A nanobody against a bacterial DUF2442 domain

The surface of the bacterial DUF2442 domain-containing protein considered here comprised two short strands, a neighboring helical stretch and adjoining loops, with charged and hydrophobic side chains close together. A nanobody was modified against this target, each candidate being compared with the parent, the best design so far. All structures and binding effects were computed, and none was tested experimentally.

Target sequence: MVRVRSVEIEPNFHLRLTFTNGETRCFDMRPYLDLPVFRRLRDPAFFALAHVEYGTVVWPGAIDIAPETLYERSMAVVRTETSHHA

Starting nanobody: QVQLVESGGGSVQAGGSLRLSCAASGSTSSINIYGWFRQAPGKEREGVAALRVRDGATYYANSVKGRFTVSLDNAKNTVYLQMNSLKPEDTALYYCAAFTNIPERKSPDDTSDYWGQGTQVTVSA

Co-folded model of the target and the binder:
């Protein structure tokens, strides 16, 4: 089972995640902000306090989200390192 | 371990400005994010602003956006909160916090968050 190794905050309530399997993925938290447990995350300053604990993303106040949800509902980040349009 | 000491609080009239400072000491190289929180009497503690150390990205609560600015002096390990256009609703005890990434807990003494003692801000109508 994959776990979260690191988290970075991106605009519009997105999380940039690295996983223990080496993948980097981007997760949109907006569909979840209406749930009572995540309502505090609507505040960008509170959302930005995301950090990794126990192999998943955690916010102050013991707010967390299952690592399976983060992995299964995220989008793979594709690196655009090619020079074929030069 | 990380120690955080806030300063710069005080009393000001509505429309005024204050600048809070938070001096960090100890194992500061492990800090991923600095945050400012506030708590008014009888209310829950709420996030105000945050700064990611790696690239300086900043984040603000909707209630303070455009009025408050968070910044970091990396050389001094000091994070600042510039508060402009203050309102009575901004009256609160303001806390500095620092957060690290801890992917797996190694012992009960491991901690991902550090907090200062708080500095009072009072805004008169």

Numbering runs sequentially along each chain, not by an antibody scheme. Residues belong to the nanobody unless assigned to the target.

The starting design had no reliable pose, so its contacts were unknown. The first candidate combined Ser30→Glu in CDR1 with Arg54→Lys in CDR2. Predicted binding was reduced, and no credible complex emerged to explain why.

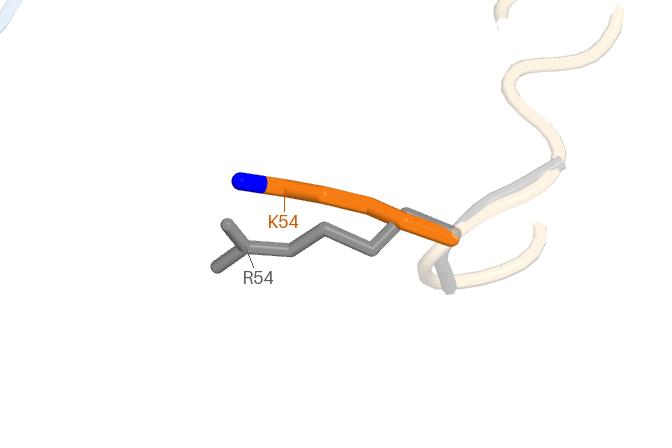
Arg54→Lys in superposed models with no target residue nearby; close-ups show old side chains gray, new ones orange and target residues blue. Each close-up shows one of several predicted models, with close polar atoms joined by dashes; the text counts only contacts that most of the models share.

Gly35→Thr + Tyr59→Lys altered CDR1 and CDR2 of the same parent. This candidate was also predicted to bind worse, and its placement remained uncertain.

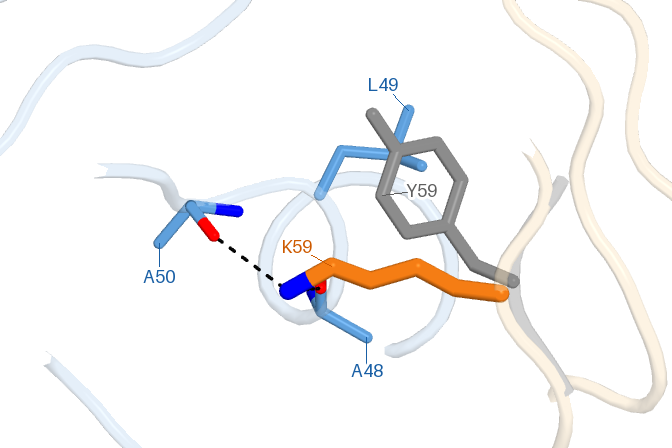
Tyr59→Lys in superposed models, with target Ala48, Leu49 and Ala50.

Thr100→Ile + Ser112→Ile made two CDR3 positions more hydrophobic. Predicted affinity fell, again without an interpretable pose, and the starting design was retained.

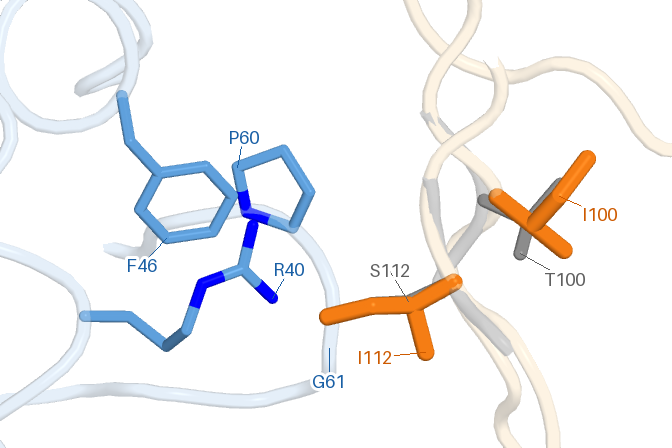
Thr100→Ile + Ser112→Ile in superposed models, with target Arg40, Phe46 and Pro60.

Asp55→Tyr + Asp113→Ser removed acidic side chains from CDR2 and CDR3. Predicted binding was greatly improved, and this candidate became the parent. A defined complex appeared, although neither new residue touched the target consistently. Losing two negative charges may have eased the approach to a surface bearing several glutamates.

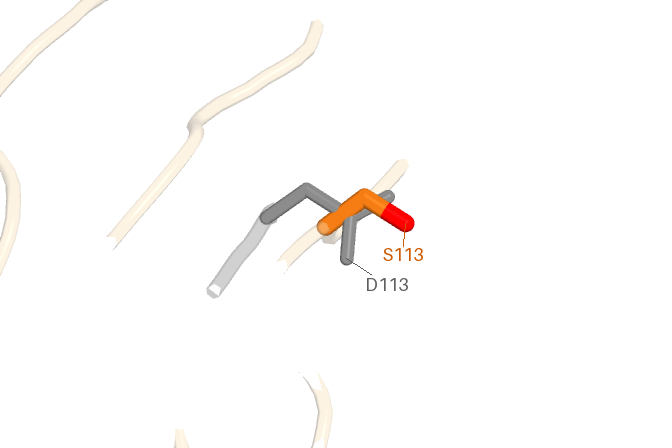
Asp113→Ser, with no target residue close enough to draw.

Tyr59→Thr + Pro103→Arg replaced a tyrosine lying against target Ile9 and Ala48 and a CDR3 proline grazing target Tyr54 and Gly55. Predicted affinity was much lower, and the pose became unreliable. Threonine may have been too short, or the loop may have needed proline's rigidity.

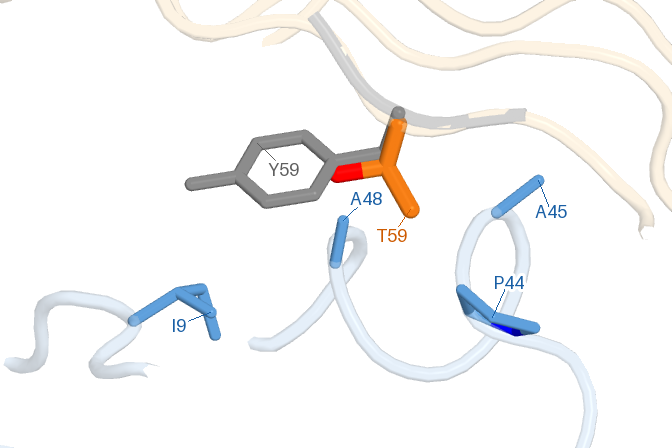
Tyr59→Thr overlaid on the parent's pose, with target Ile9, Pro44 and Ala48.

Arg52→Val + Ile102→Leu changed two well-connected residues. Arg52 in CDR2 hydrogen-bonded to the target backbone at Val7, Ala48 and Ala50, formed a salt bridge with target Glu8 and rested on target Ile9. Ile102 in CDR3 made backbone hydrogen bonds with target Val52 and Tyr54, also packing against the latter. The candidate was predicted to bind far more weakly and had no dependable pose. Valine cannot reproduce arginine's polar network, making it the likelier cause.

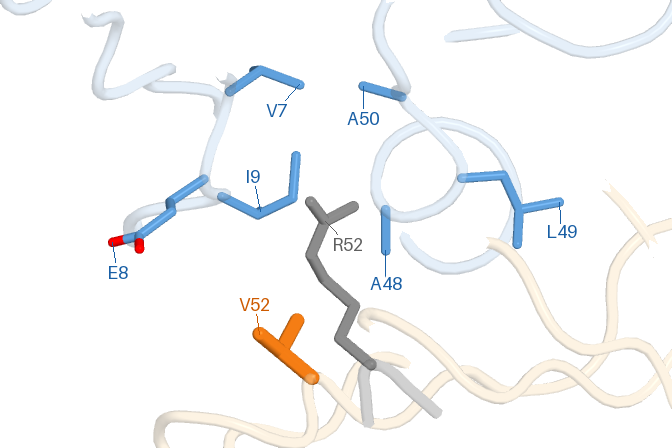
Arg52→Val, with target Val7, Glu8, Ile9, Ala48 and Ala50.

In Ala57→Lys + Thr100→Val, the CDR2 alanine had lacked stable contacts, while the threonine had brushed target His51 and Val52. Predicted affinity rose, and both substitutions were kept. Val100 made the same light contacts, and Lys57 just reached target Ile9. These contacts explained little, although positive charge may have suited the target's acidic first strand.

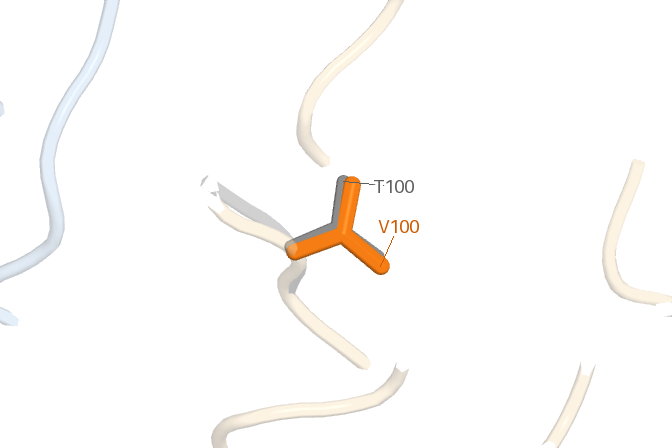
Thr100→Val, with no target residue within drawing range.

Pro108→Ala + Ser112→Glu replaced a CDR3 proline skimming target Tyr54 and a serine hydrogen-bonded to target His51 and Glu53. Predicted binding was sharply reduced, and no trustworthy pose remained. A carboxylate beside target Glu53 would probably be repelled, though losing proline could also have loosened the loop.

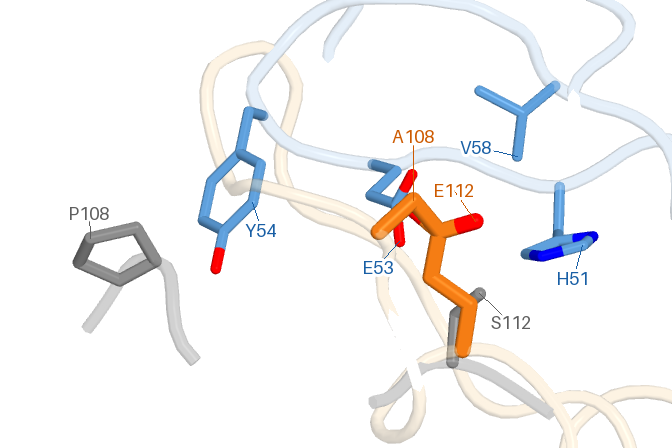
Pro108→Ala + Ser112→Glu overlaid on the parent's pose, with target His51, Glu53 and Tyr54.

Ile33→Pro + Arg54→Lys involved a CDR1 isoleucine resting on target Leu49 and an arginine at the fringe of target Glu8. The candidate was predicted to bind more tightly and became the parent. Pro33 retained the leucine contact, and Lys54 lay against target Glu8. Asn32 gained a hydrogen bond to that glutamate, and Ala50 settled onto target Ala48 and Leu49, while Ile102 lost its packing against target Glu53. Proline may have stiffened CDR1 favorably, but its contribution was not isolated.

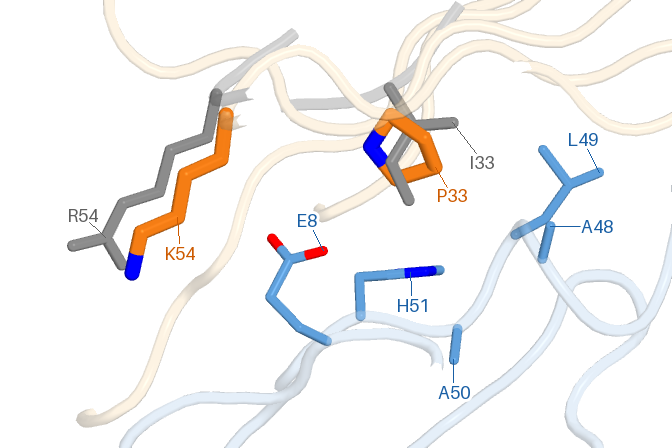
Ile33→Pro + Arg54→Lys, with target Glu8, Leu49 and His51.

Asn32→Asp + Phe99→Val altered that hydrogen-bonding asparagine and a CDR3 ring spanning target Leu49, His51 and Pro60. Predicted affinity was lower. Asp32 made no lasting contact, and Val99 reached only target His51. Pro108 gained packing on target Tyr54, but framework Phe37 left target Pro60, and Ala50 lost its new contacts. Reduced hydrophobic coverage and an added negative charge were both plausible causes.

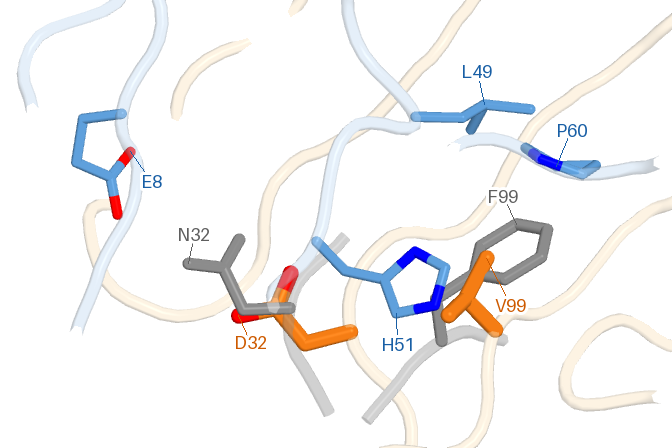
Asn32→Asp + Phe99→Val, with target Glu8, Leu49, His51 and Pro60.

Tyr34→Leu + Tyr59→His replaced a CDR1 tyrosine lightly touching target Leu49 and the tyrosine covering target Ile9 and Ala48. The candidate was predicted to bind worse. Both new residues kept the same partners, so the contacts offered no explanation.

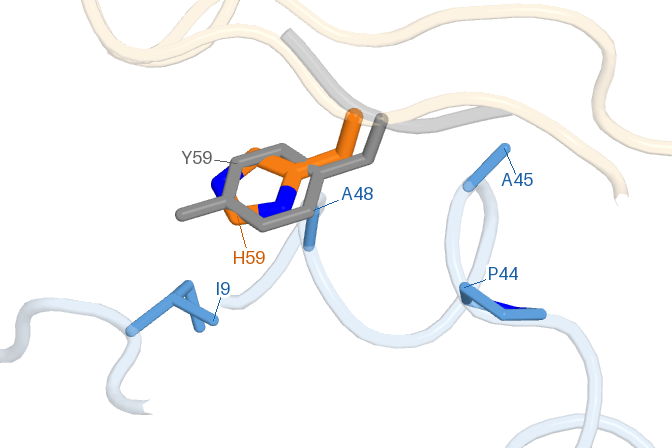
Tyr59→His, with target Ile9, Pro44, Ala45 and Ala48.

Asn32→Gln + Arg52→Ser changed two partners of target Glu8, including the arginine bonded to the target backbone. Predicted affinity fell steeply. Neither replacement held a contact, the nanobody shifted, and Ala50, Tyr59 and Asn101 lost packing against target Ala48, Ile9 and His51, respectively. The shift suggested that Arg52 had anchored the pose.

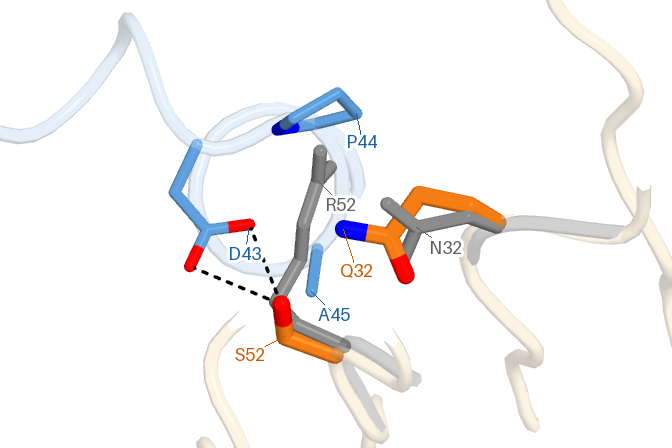
Asn32→Gln + Arg52→Ser in superposed models, with target Asp43, Pro44 and Ala45.

Tyr59→Arg + Pro103→Arg replaced the tyrosine on target Ile9 and Ala48 and the proline, whose backbone now hydrogen-bonded to target Gly55. Predicted binding was greatly reduced. Arg59 lay on target Pro44 and Ala48, while Arg103 lost the backbone bond and pressed against target Arg5, a likely source of repulsion. Lys54 and Asn101 also lost packing against target Glu8 and His51, respectively.

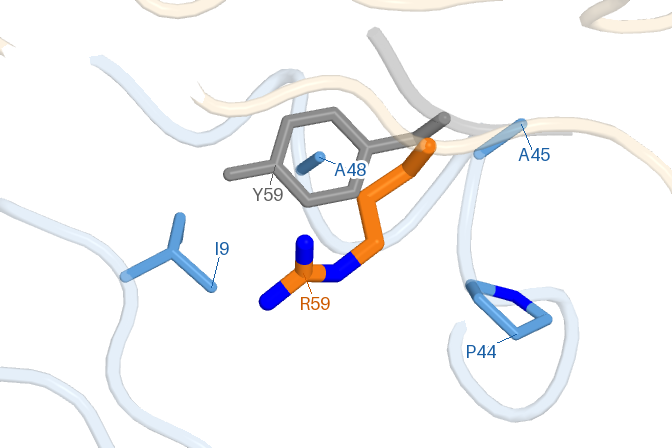
Tyr59→Arg, with target Ile9, Pro44, Ala45 and Ala48.

Arg52→Asn + Tyr59→Ile revisited the two CDR2 residues that shared target Ile9 and Ala48. The candidate was predicted to bind far worse and could not be placed reliably. Although polar, asparagine probably lacked the reach and charge to replace arginine.

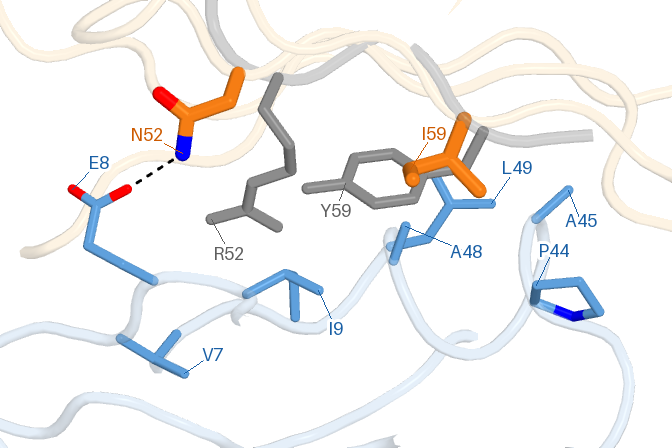
Arg52→Asn + Tyr59→Ile, with target Val7, Glu8, Ile9 and Ala48.

Asn32→Val + Tyr59→Arg exchanged the asparagine bonded to target Glu8 and the tyrosine over target Ile9 and Ala48. Predicted affinity was higher, giving a new parent. Val32 only grazed target Ala50 and His51, but Arg59 spanned target Ile9, Pro44 and Ala48. Lys57 gained a salt bridge with target Glu10 and a hydrogen bond to the backbone of target Ile9. Arg52 added packing against target Glu8 as Lys54 lost it, and Asn101 left target His51. The Asn32 hydrogen bond was evidently dispensable here, and the success of a candidate with Arg59 implicated Arg103 in the earlier loss.

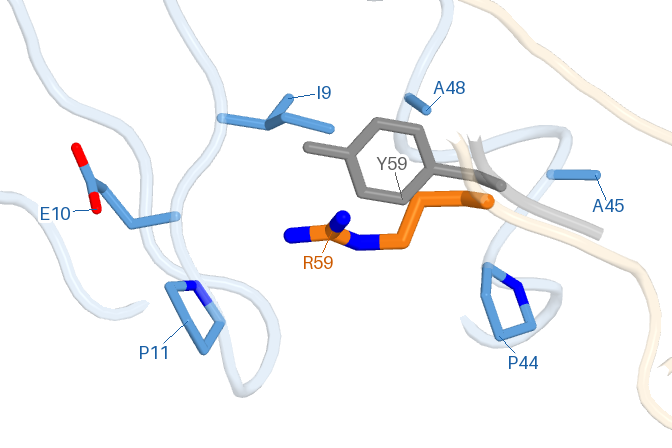
Tyr59→Arg, with target Ile9, Glu10, Pro44 and Ala48.

Gly35→Trp + Ala50→Met enlarged a glycine bordering target Leu49 and a CDR2 alanine nestled against target Ala45 and Leu49. Predicted affinity dropped sharply, and the pose was no longer well defined. There was probably too little room for one or both side chains.

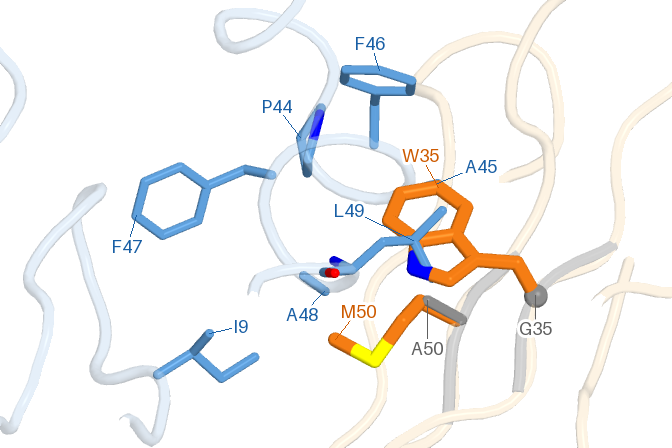
Gly35→Trp + Ala50→Met overlaid on the parent's pose, with target Ala45, Phe46, Ala48 and Leu49.

Ala50→Gly + Tyr55→Leu changed the same alanine and a tyrosine that now rested on target Glu8. Predicted binding was essentially unchanged, and the parent was retained. Gly50 lightly touched target Ala45, Ala48 and Leu49, while Leu55 had no persistent contact. Neither the methyl group nor the ring seemed essential.

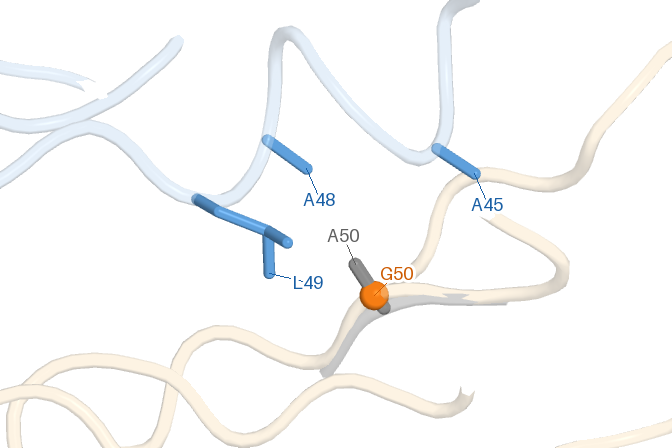
Ala50→Gly, with target Ala45, Ala48 and Leu49.

Arg52→Trp + Phe99→Tyr replaced the arginine bridging target Glu8 and the target backbone, along with the ring on target Leu49, His51 and Pro60. The candidate was predicted to bind much more weakly, with no convincing pose. Tryptophan's bulk presumably could not compensate for the lost charge and hydrogen bonds, although the tyrosine hydroxyl may also have interfered.

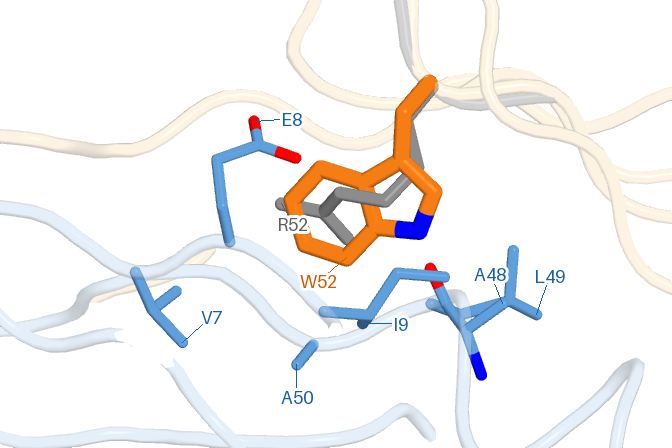
Arg52→Trp overlaid on the parent's pose, with target Val7, Glu8, Ala48 and Ala50.

Glu104→Lys + Ser112→Val changed a CDR3 glutamate at the edge of target Tyr54 and the serine packed against and hydrogen-bonded to target Glu53. Predicted affinity was far lower. Neither new residue maintained contact. Lys57 gained packing on target Glu8, but Phe99 left target His51, and Asn101 and Ile102 lost their hydrogen bonds to the backbone of target Val52. Removing the serine hydroxyl may have helped unseat CDR3.

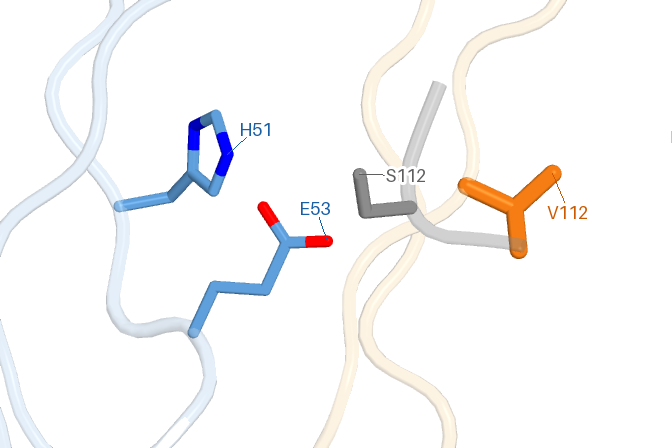
Ser112→Val, with target His51 and Glu53.

The best design overall carried Asn32→Val + Ile33→Pro + Arg54→Lys + Asp55→Tyr + Ala57→Lys + Tyr59→Arg + Thr100→Val + Asp113→Ser. It was predicted to bind far better than the starting nanobody, through a confidently modeled interface.

Final nanobody: QVQLVESGGGSVQAGGSLRLSCAASGSTSSIVPYGWFRQAPGKEREGVAALRVKYGKTRYANSVKGRFTVSLDNAKNTVYLQMNSLKPEDTALYYCAAFVNIPERKSPDDTSSYWGQGTQVTVSA

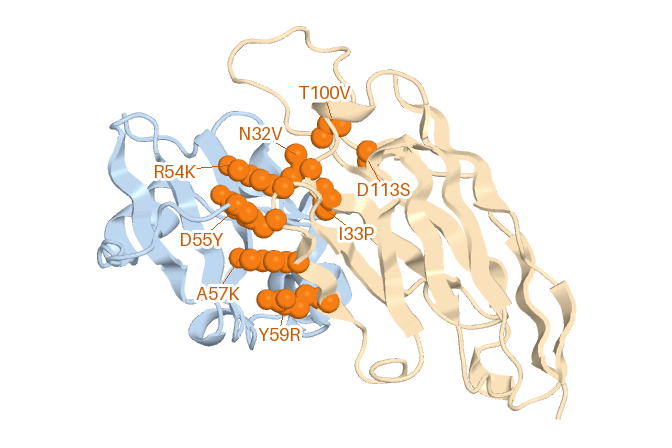
The final complex, with the target pale blue, the nanobody pale orange and substituted side chains as orange spheres.

Because substitutions came in pairs, individual preferences remained inferences. The predictions most consistently favored Arg52, which engaged target Glu8 and three backbone sites; every candidate replacing it was predicted to bind far worse. Nearby, they favored Lys57 opposite target Glu10 and a long side chain such as Arg59 across target Ile9, Pro44 and Ala48. Target Leu49 was best covered by hydrophobic Pro33, Phe37 and Phe99, with small residues at positions 35 and 50. In CDR3, the models favored Asn101 and Ile102 bonded to the backbone of the target's Val52–Tyr54 segment, proline at 103, and a small hydrogen-bond donor, Ser112, beside target Glu53. They disfavored bulk at 35 and 50, acidic residues facing the target's glutamates, and positive charge near target Arg5.